# Designing a minibinder against an LptE family protein

The target belongs to the LptE family, whose members help deliver lipopolysaccharide to the bacterial outer membrane.

Target sequence: MILGVLAASLAACGYRLAGQSTKLPDPVRTIAIPVFANDTAEPDLELTVTRAVTEKFQHDGRLAVVPSAGADSVLTATITGYTLEPMAYDAENKATQYRVRLKVKIKFEDKVGQGVAIERAVNAQWDYKLGASITQAETARQDAIIEAARYLGDRLIGLLLEGF

Starting binder, a helical protein of 88 residues: SDEKKRELKAILEKLAELVKDEPALLVMVKQGYRMVERLNPGKPEHVSRVNTYFDILMQALVEWAENQPEPSLEVIALAEELVRVAAQ

Co-folded model of the target and the binder:
């Protein structure tokens, strides 16, 4: 009975389940996340990163992700760096593991409160191992970009909604 | 320079036609083309990233070309030219 009432409360709410409190002013309920600008040579990075960040905010649920028109807040960002660094080598000095690093400069603007803007540089990274072939290595690199972008989304949620 | 970028694009267009029936290679060639479009030669990070990518792409193209029933010398030559032009 108690578990059923609790489950019905969760199902019945328009509430966000994870992290029900934020450091944002009370009138901020929605966020717009326009496609990130991409200042790197890596193509399509802006689409991959924006999607991953948007999905993290949607999953978090404390702010509803909406189009820019009428949003209570806007997160704009520029991807300023993409690097790929060898991290481990085999006995023949061939790289066997790489690190993807993303550097992103964000600006968060509160449109309904005091007009507070937060500007911050945020880094995210993800390590991956090379596969048996060059084409498998490219797939692994693309997957690592997605994982780094997901980590970036977690970092942004922490920064904007939790204060760290 | 604009001239270098035009030359790289031309090589990549030829490669794309030659490997159009090889989906994995075609994806890599098209990725290289888009990287050249975004290349700012005044940014060392861009140049380094493109050069590293073209080394990887060349290795993939040469490996594929040499393992065909009739090895494609044209693909090998273009792949080597791509790296040479990028390094200029």
């Amino acid at each position: 009975m108690i578990l059923g009432v609790l489950a019905a409360s969760l199902a019945a709410c328009g509430y966000r389940l994870a992290g029900q409190s934020t450091k944002l002013p009370d009138p901020v309920r929605t966020i717009a996340i326009p496609v990130f600008a991409n200042d790197t040579a890596e193509p399509d990075l802006e689409l991959t990163v924006t999607r991953a960040v948007t999905e993290k905010f949607q999953h978090d649920g404390r702010l509803a992700v909406v189009p820019s028109a009428g949003a209570d807040s806007v997160l704009t960002a520029t991807i300023t760096g993409y690097t790929l660094e060898p991290m481990a080598y085999d006995a023949e000095n061939k790289a066997t593991q790489y690190r993807v690093r993303l550097k992103v400069k964000i600006k968060f603007e509160d449109k309904v409160g005091q007009g507070v803007a937060i500007e911050r540089a945020v880094n995210a990274q993800w390590d991956y191992k090379l596969g048996a072939s060059i084409t498998q290595a490219e797939t692994a690199r693309q997957d690592a970009i997605i994982e780094a972008a997901r980590y970036l989304g977690d970092r942004l949620i922490g920064l904007l909604l939790e204060g760290f | 320079s604009d001239e270098k970028k035009r030359e790289l694009k031309a090589i990549l267009e030829k490669l794309a036609e030659l490997v159009k029936d090889e989906p994995a290679l075609l994806v890599m060639v098209k990725q290289g083309y888009r990287m050249v479009e975004r290349l700012n030669p005044g940014k060392p990070e861009h140049v380094s990233r493109v050069n590293t990518y073209f080394d990887i792409l060349m290795q993939a193209l040469v490996e594929w070309a040499e393992n065909q029933p009739e090895p494609s010398l044209e693909v090998i030559a273009l792949a080597e030219e791509l790296v040479r032009v990028a390094a200029q």

The site on the target includes a loop (N38 to D44), a strand surface (Y82, T83, L84, Y98, K103) and a helix (I134, E138, R141). All structures and binding outcomes here are computed, not measured. Each candidate modifies the baseline, meaning the best binder so far.

## Candidate 1: R49Y

Problem: If we make R49Y in binder helix 3, do we lose affinity?

Solution: No, predicted affinity rises greatly. Arginine forms a salt bridge with target E42 and touches Y82, but lies near the positive R141. Tyrosine hydrogen-bonds to target E42 and R141 and packs against A41, E42, Y82 and L84. Less repulsion and broader packing probably explain the gain. This becomes the baseline.

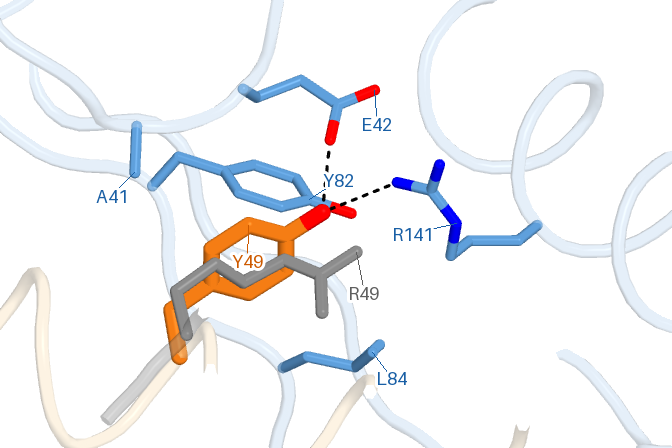
R49Y, with the old side chain gray, the new one orange, and target A41, E42, Y82, L84 and R141 blue. These views use one predicted model apiece and draw its polar contacts as dashes; the description keeps to bonds found in a majority of the models.

## Candidate 2: M35W

Problem: Does M35W, in helix 2, reduce the binder's hold on the target?

Solution: Yes, the predicted hold is much weaker. Methionine rests on target P43, while tryptophan also reaches A41, E42 and R141. Despite these additions, binder R38 trades a backbone hydrogen bond from target N38 to A41, and binder Y49 stops packing against target E42. The bulky ring may disturb its neighbours. The baseline stays.

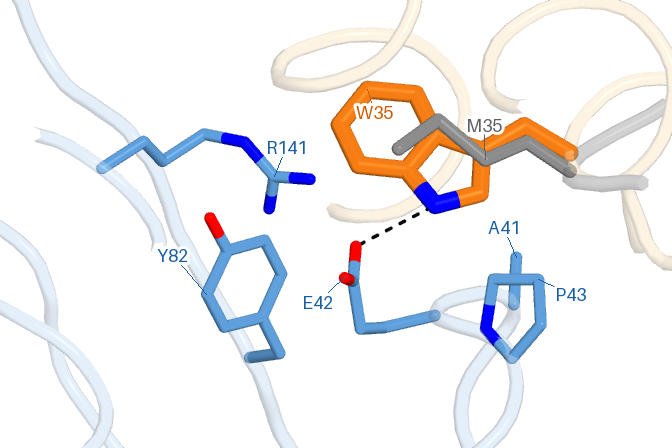
M35W beside target A41, E42, P43, Y82 and R141.

## Candidate 3: Y53F

Problem: In which direction does Y53F, in helix 3, push binding?

Solution: Nowhere much, by prediction. Removing the hydroxyl costs a hydrogen bond to target E138, but the ring still lies against R141, suggesting that the bond is dispensable. The baseline keeps Y53.

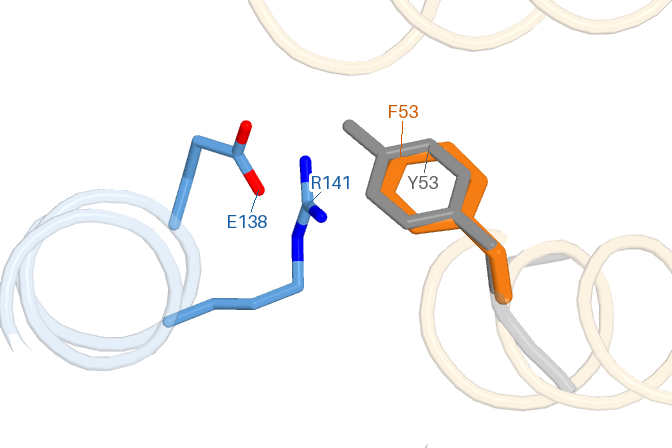
Y53F beside target E138 and R141.

## Candidate 4: R34I

Problem: R34I in helix 2: good idea or bad idea for binding?

Solution: Bad idea; predicted binding drops sharply. Isoleucine still touches target P43 but cannot replace arginine's salt bridge with D44, which is probably the main cost. Binder E63 also loses contact with target I134. R34 stays.

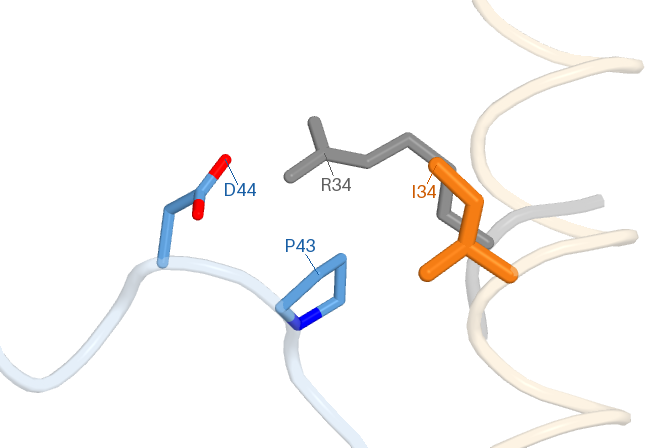
R34I beside target P43 and D44.

## Candidate 5: Q31M and H46Q

Problem: After Q31M in helix 2 and H46Q in helix 3, how well does this binder bind?

Solution: Better than before, by prediction. Position 31 gives up its hydrogen bond to target E42 but stays against P43, whose nonpolar ring may suit methionine. Glutamine, like histidine, hydrogen-bonds to the target's D39 backbone and packs against T40 and A41. The contacts do not reveal which substitution helps. Both enter the baseline.

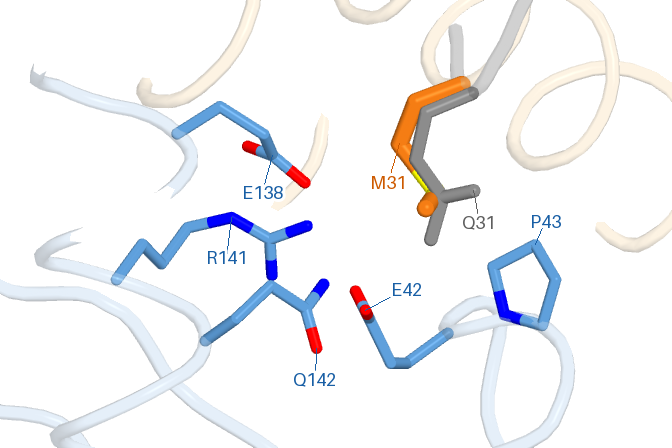
Q31M beside target E42, P43, E138, R141 and Q142.

## Candidate 6: E45I and A60M

Problem: Would I regret ordering E45I with A60M, both in helix 3?

Solution: Not really; predicted binding is about unchanged. Glutamate's salt bridge with target K103 disappears, and isoleucine only grazes the strands. Methionine extends alanine's contact with target I134 to A137, while binder E22, L25 and W64 also meet target I134. Losses and gains may cancel. Neither substitution is kept.

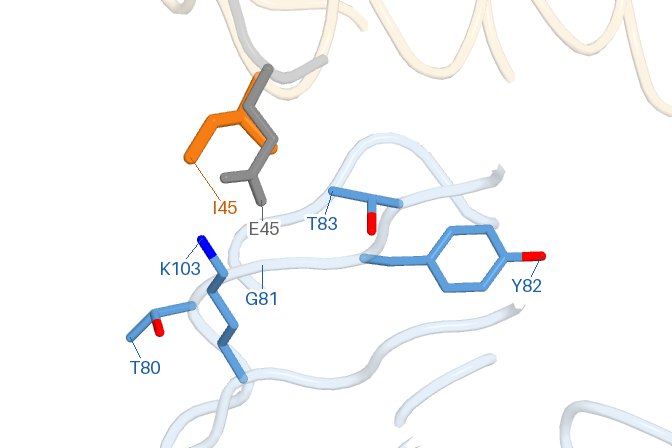
E45I beside target Y82, T83 and K103.

## Candidate 7: Y49M and F54L

Problem: If we make Y49M and F54L in helix 3, do we lose affinity?

Solution: No, we gain predicted affinity. Methionine lacks tyrosine's hydrogen bonds to target E42 and R141, but keeps A41 and Y82 and adds T83. Target L84 loses this side chain's contact and gains binder Y53. Position 54 has no lasting target contact before or after, so any effect there is probably indirect. Neither substitution can take sole credit, and both join the baseline.

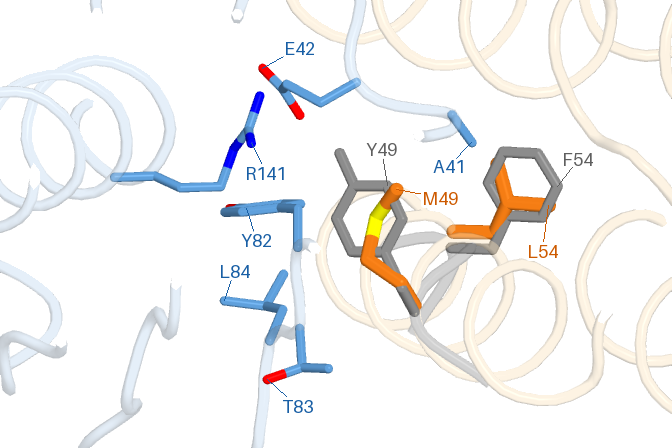
Y49M and F54L with target A41, E42, Y82, T83, L84 and R141.

## Candidate 8: Q46H and E80K

Problem: Do Q46H in helix 3 and E80K in helix 4 loosen the binder's hold?

Solution: No, the modelled hold is essentially unaffected. Histidine repeats glutamine's contacts with target D39, T40 and A41, and binder position 80 stays out of contact. Position 46 appears to accept either polar residue. The baseline stands.

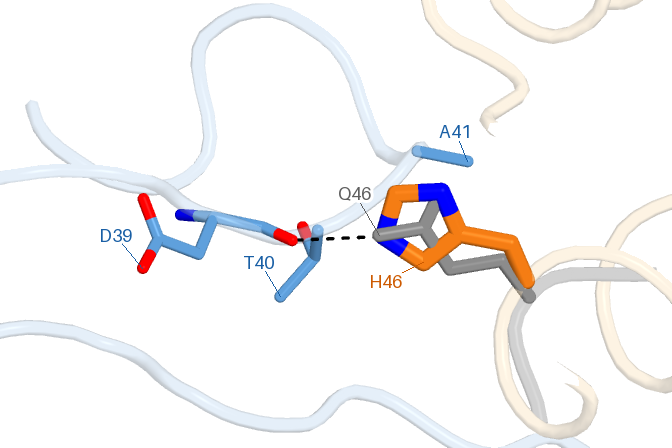
Q46H beside target D39, T40 and A41.

## Candidate 9: V50I and Y53K

Problem: In which direction do V50I and Y53K, in helix 3, push binding?

Solution: Steeply downward, in the prediction. Isoleucine packs against target A41, which valine only brushes. Lysine replaces tyrosine's hydrogen bond to target E138 with a salt bridge, but brings positive charge near R141. Repulsion and loss of the ring are plausible causes, though V50I may contribute. Both are discarded.

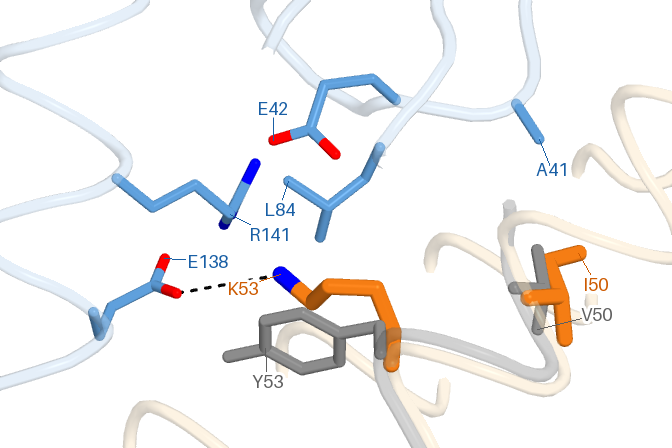
V50I and Y53K with target A41, E42, L84, E138 and R141.

## Candidate 10: T52Y and Y53S

Problem: T52Y with Y53S in helix 3: good idea or bad idea?

Solution: Bad idea; computed binding is far weaker. At position 52, tyrosine touches target L84 and Y98, just as threonine does. Serine at 53 loses the ring's contacts with target L84, E138 and R141. That loss is the likelier cause, although it is not tested alone. The baseline is unchanged.

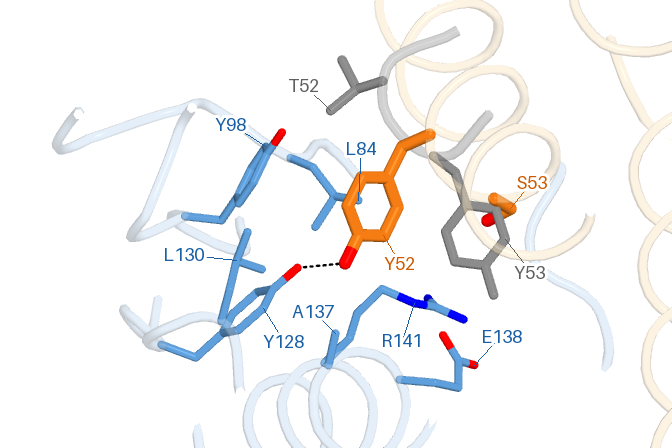
T52Y and Y53S with target L84, Y98, E138 and R141.

## Candidate 11: Y53F

Problem: After Y53F on the present baseline, which carries M49, how well does the binder bind?

Solution: About as well as before, by prediction. Phenylalanine loses the hydrogen bond to target E138 and the contact with L84, yet packs against E138 and R141. Again the ring seems to matter more than its hydroxyl. Y53 remains.

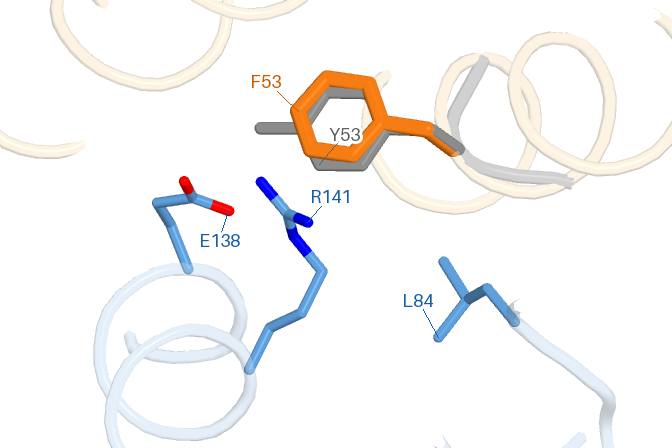
Y53F beside target L84, E138 and R141.

## Candidate 12: R38K and Q59L

Problem: Would I regret ordering R38K in helix 2 with Q59L in helix 3?

Solution: Not really; expected binding holds steady. Lysine loses arginine's hydrogen bond to the target's N38 backbone but keeps the one to T40 and still lies along the loop, so it seems an adequate replacement. Binder position 59 goes from glancing contacts to none that persist. Neither is carried forward.

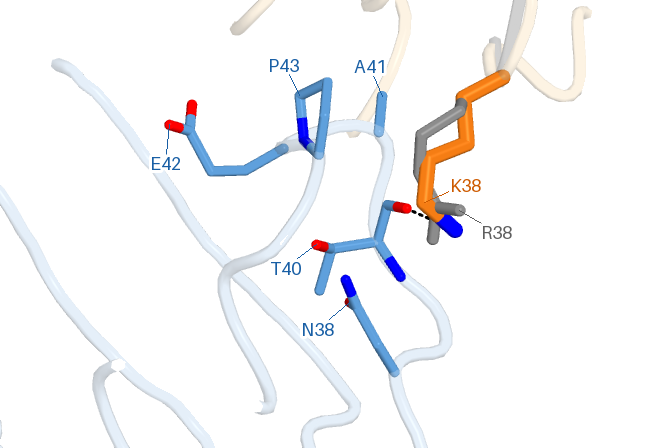
R38K beside target N38, T40, A41, E42 and P43.

## Candidate 13: M35W and Q46S

Problem: If we make M35W in helix 2 and Q46S in helix 3, do we lose affinity?

Solution: Yes, predicted affinity falls greatly. Methionine only skims the target, whereas tryptophan presses against its A41, E42 and Y82. The short serine loses glutamine's contacts with target D39, T40 and A41. Binder R38 again loses its bond to the target's N38 backbone, suggesting crowding by tryptophan, though either substitution could be costly. The baseline stays.

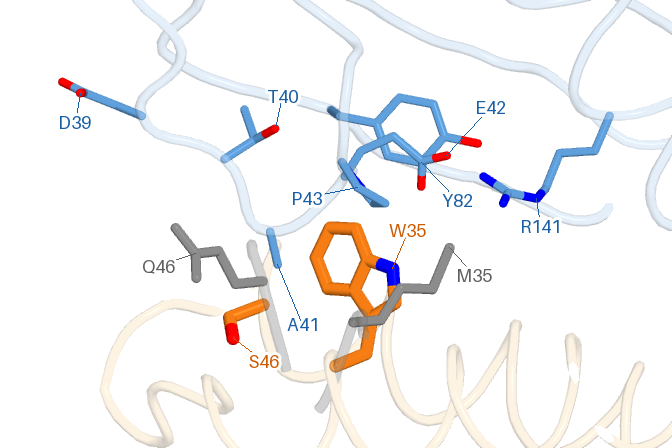
M35W and Q46S with target D39 to P43, Y82 and R141.

## Candidate 14: V27K and T52V

Problem: Do V27K in helix 2 and T52V in helix 3 weaken the binder's hold?

Solution: No, the predicted hold is about the same. Either residue at position 27 hardly reaches target E138. At 52, valine resembles threonine in shape and preserves packing with target L84 and Y98, so the hydroxyl appears unnecessary. Neither is adopted.

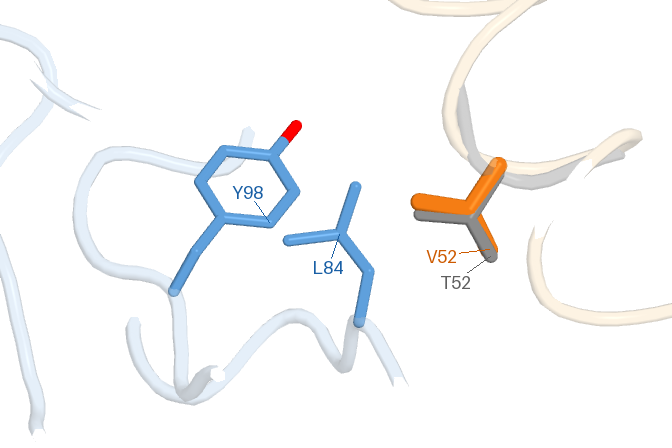
T52V beside target L84 and Y98.

## Candidate 15: R38Y and T52D

Problem: In which direction do R38Y in helix 2 and T52D in helix 3 push binding?

Solution: Far downward, by prediction. The binder cannot be placed reliably, so its new contacts are unknown. Tyrosine may forfeit arginine's bonds to the backbone of target N38 and T40, and aspartate would put a charge where threonine meets target L84 and Y98. Both explanations are conjecture, and neither substitution is kept.

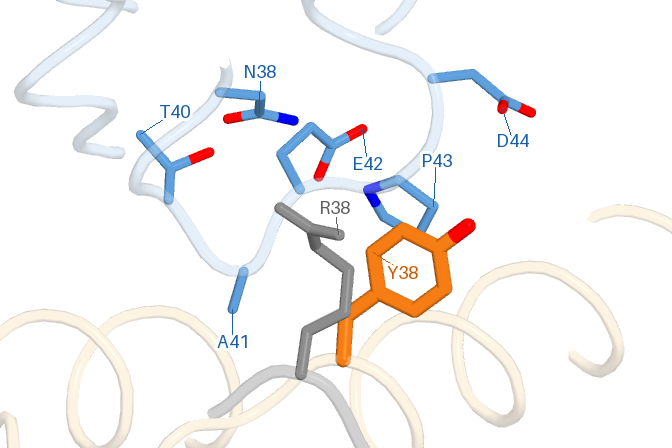
R38Y, tentatively placed, with target N38 and T40 to D44.

## The final design

Candidate 7 is the best overall, carrying Q31M, H46Q, R49M and F54L relative to the start. Its predicted binding is far better, and its interface is modelled with confidence.

Final sequence: SDEKKRELKAILEKLAELVKDEPALLVMVKMGYRMVERLNPGKPEQVSMVNTYLDILMQALVEWAENQPEPSLEVIALAEELVRVAAQ

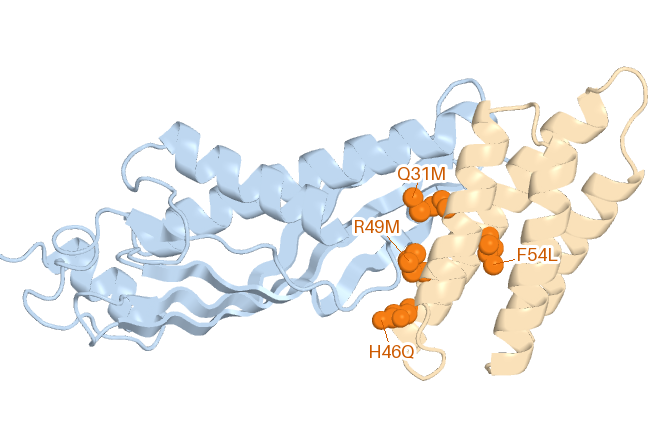
The final complex, with the target pale blue, the binder pale orange and side chains that differ from the start as orange spheres.

## What this target wants from a binder

Along the target's acidic loop, the predictions favor binder R34 paired with target D44, and side chains that can hydrogen-bond to the loop's backbone: arginine or lysine at binder position 38, and glutamine or histidine at 46. Binder M31 sits against target P43.

Toward the target's strands and helix, they favor a large uncharged residue at binder position 49, such as methionine or tyrosine, and an aromatic ring at 53. Threonine or valine serves at 52, against target L84 and Y98.

They argue against tryptophan at binder position 35, losing the salt bridge at 34, and positive charge near target R141. Paired substitutions also cast doubt on serine at binder positions 46 and 53, and on combining tyrosine at 38 with aspartate at 52. Added contacts do not reliably improve predicted binding, so check what each substitution takes from its neighbours.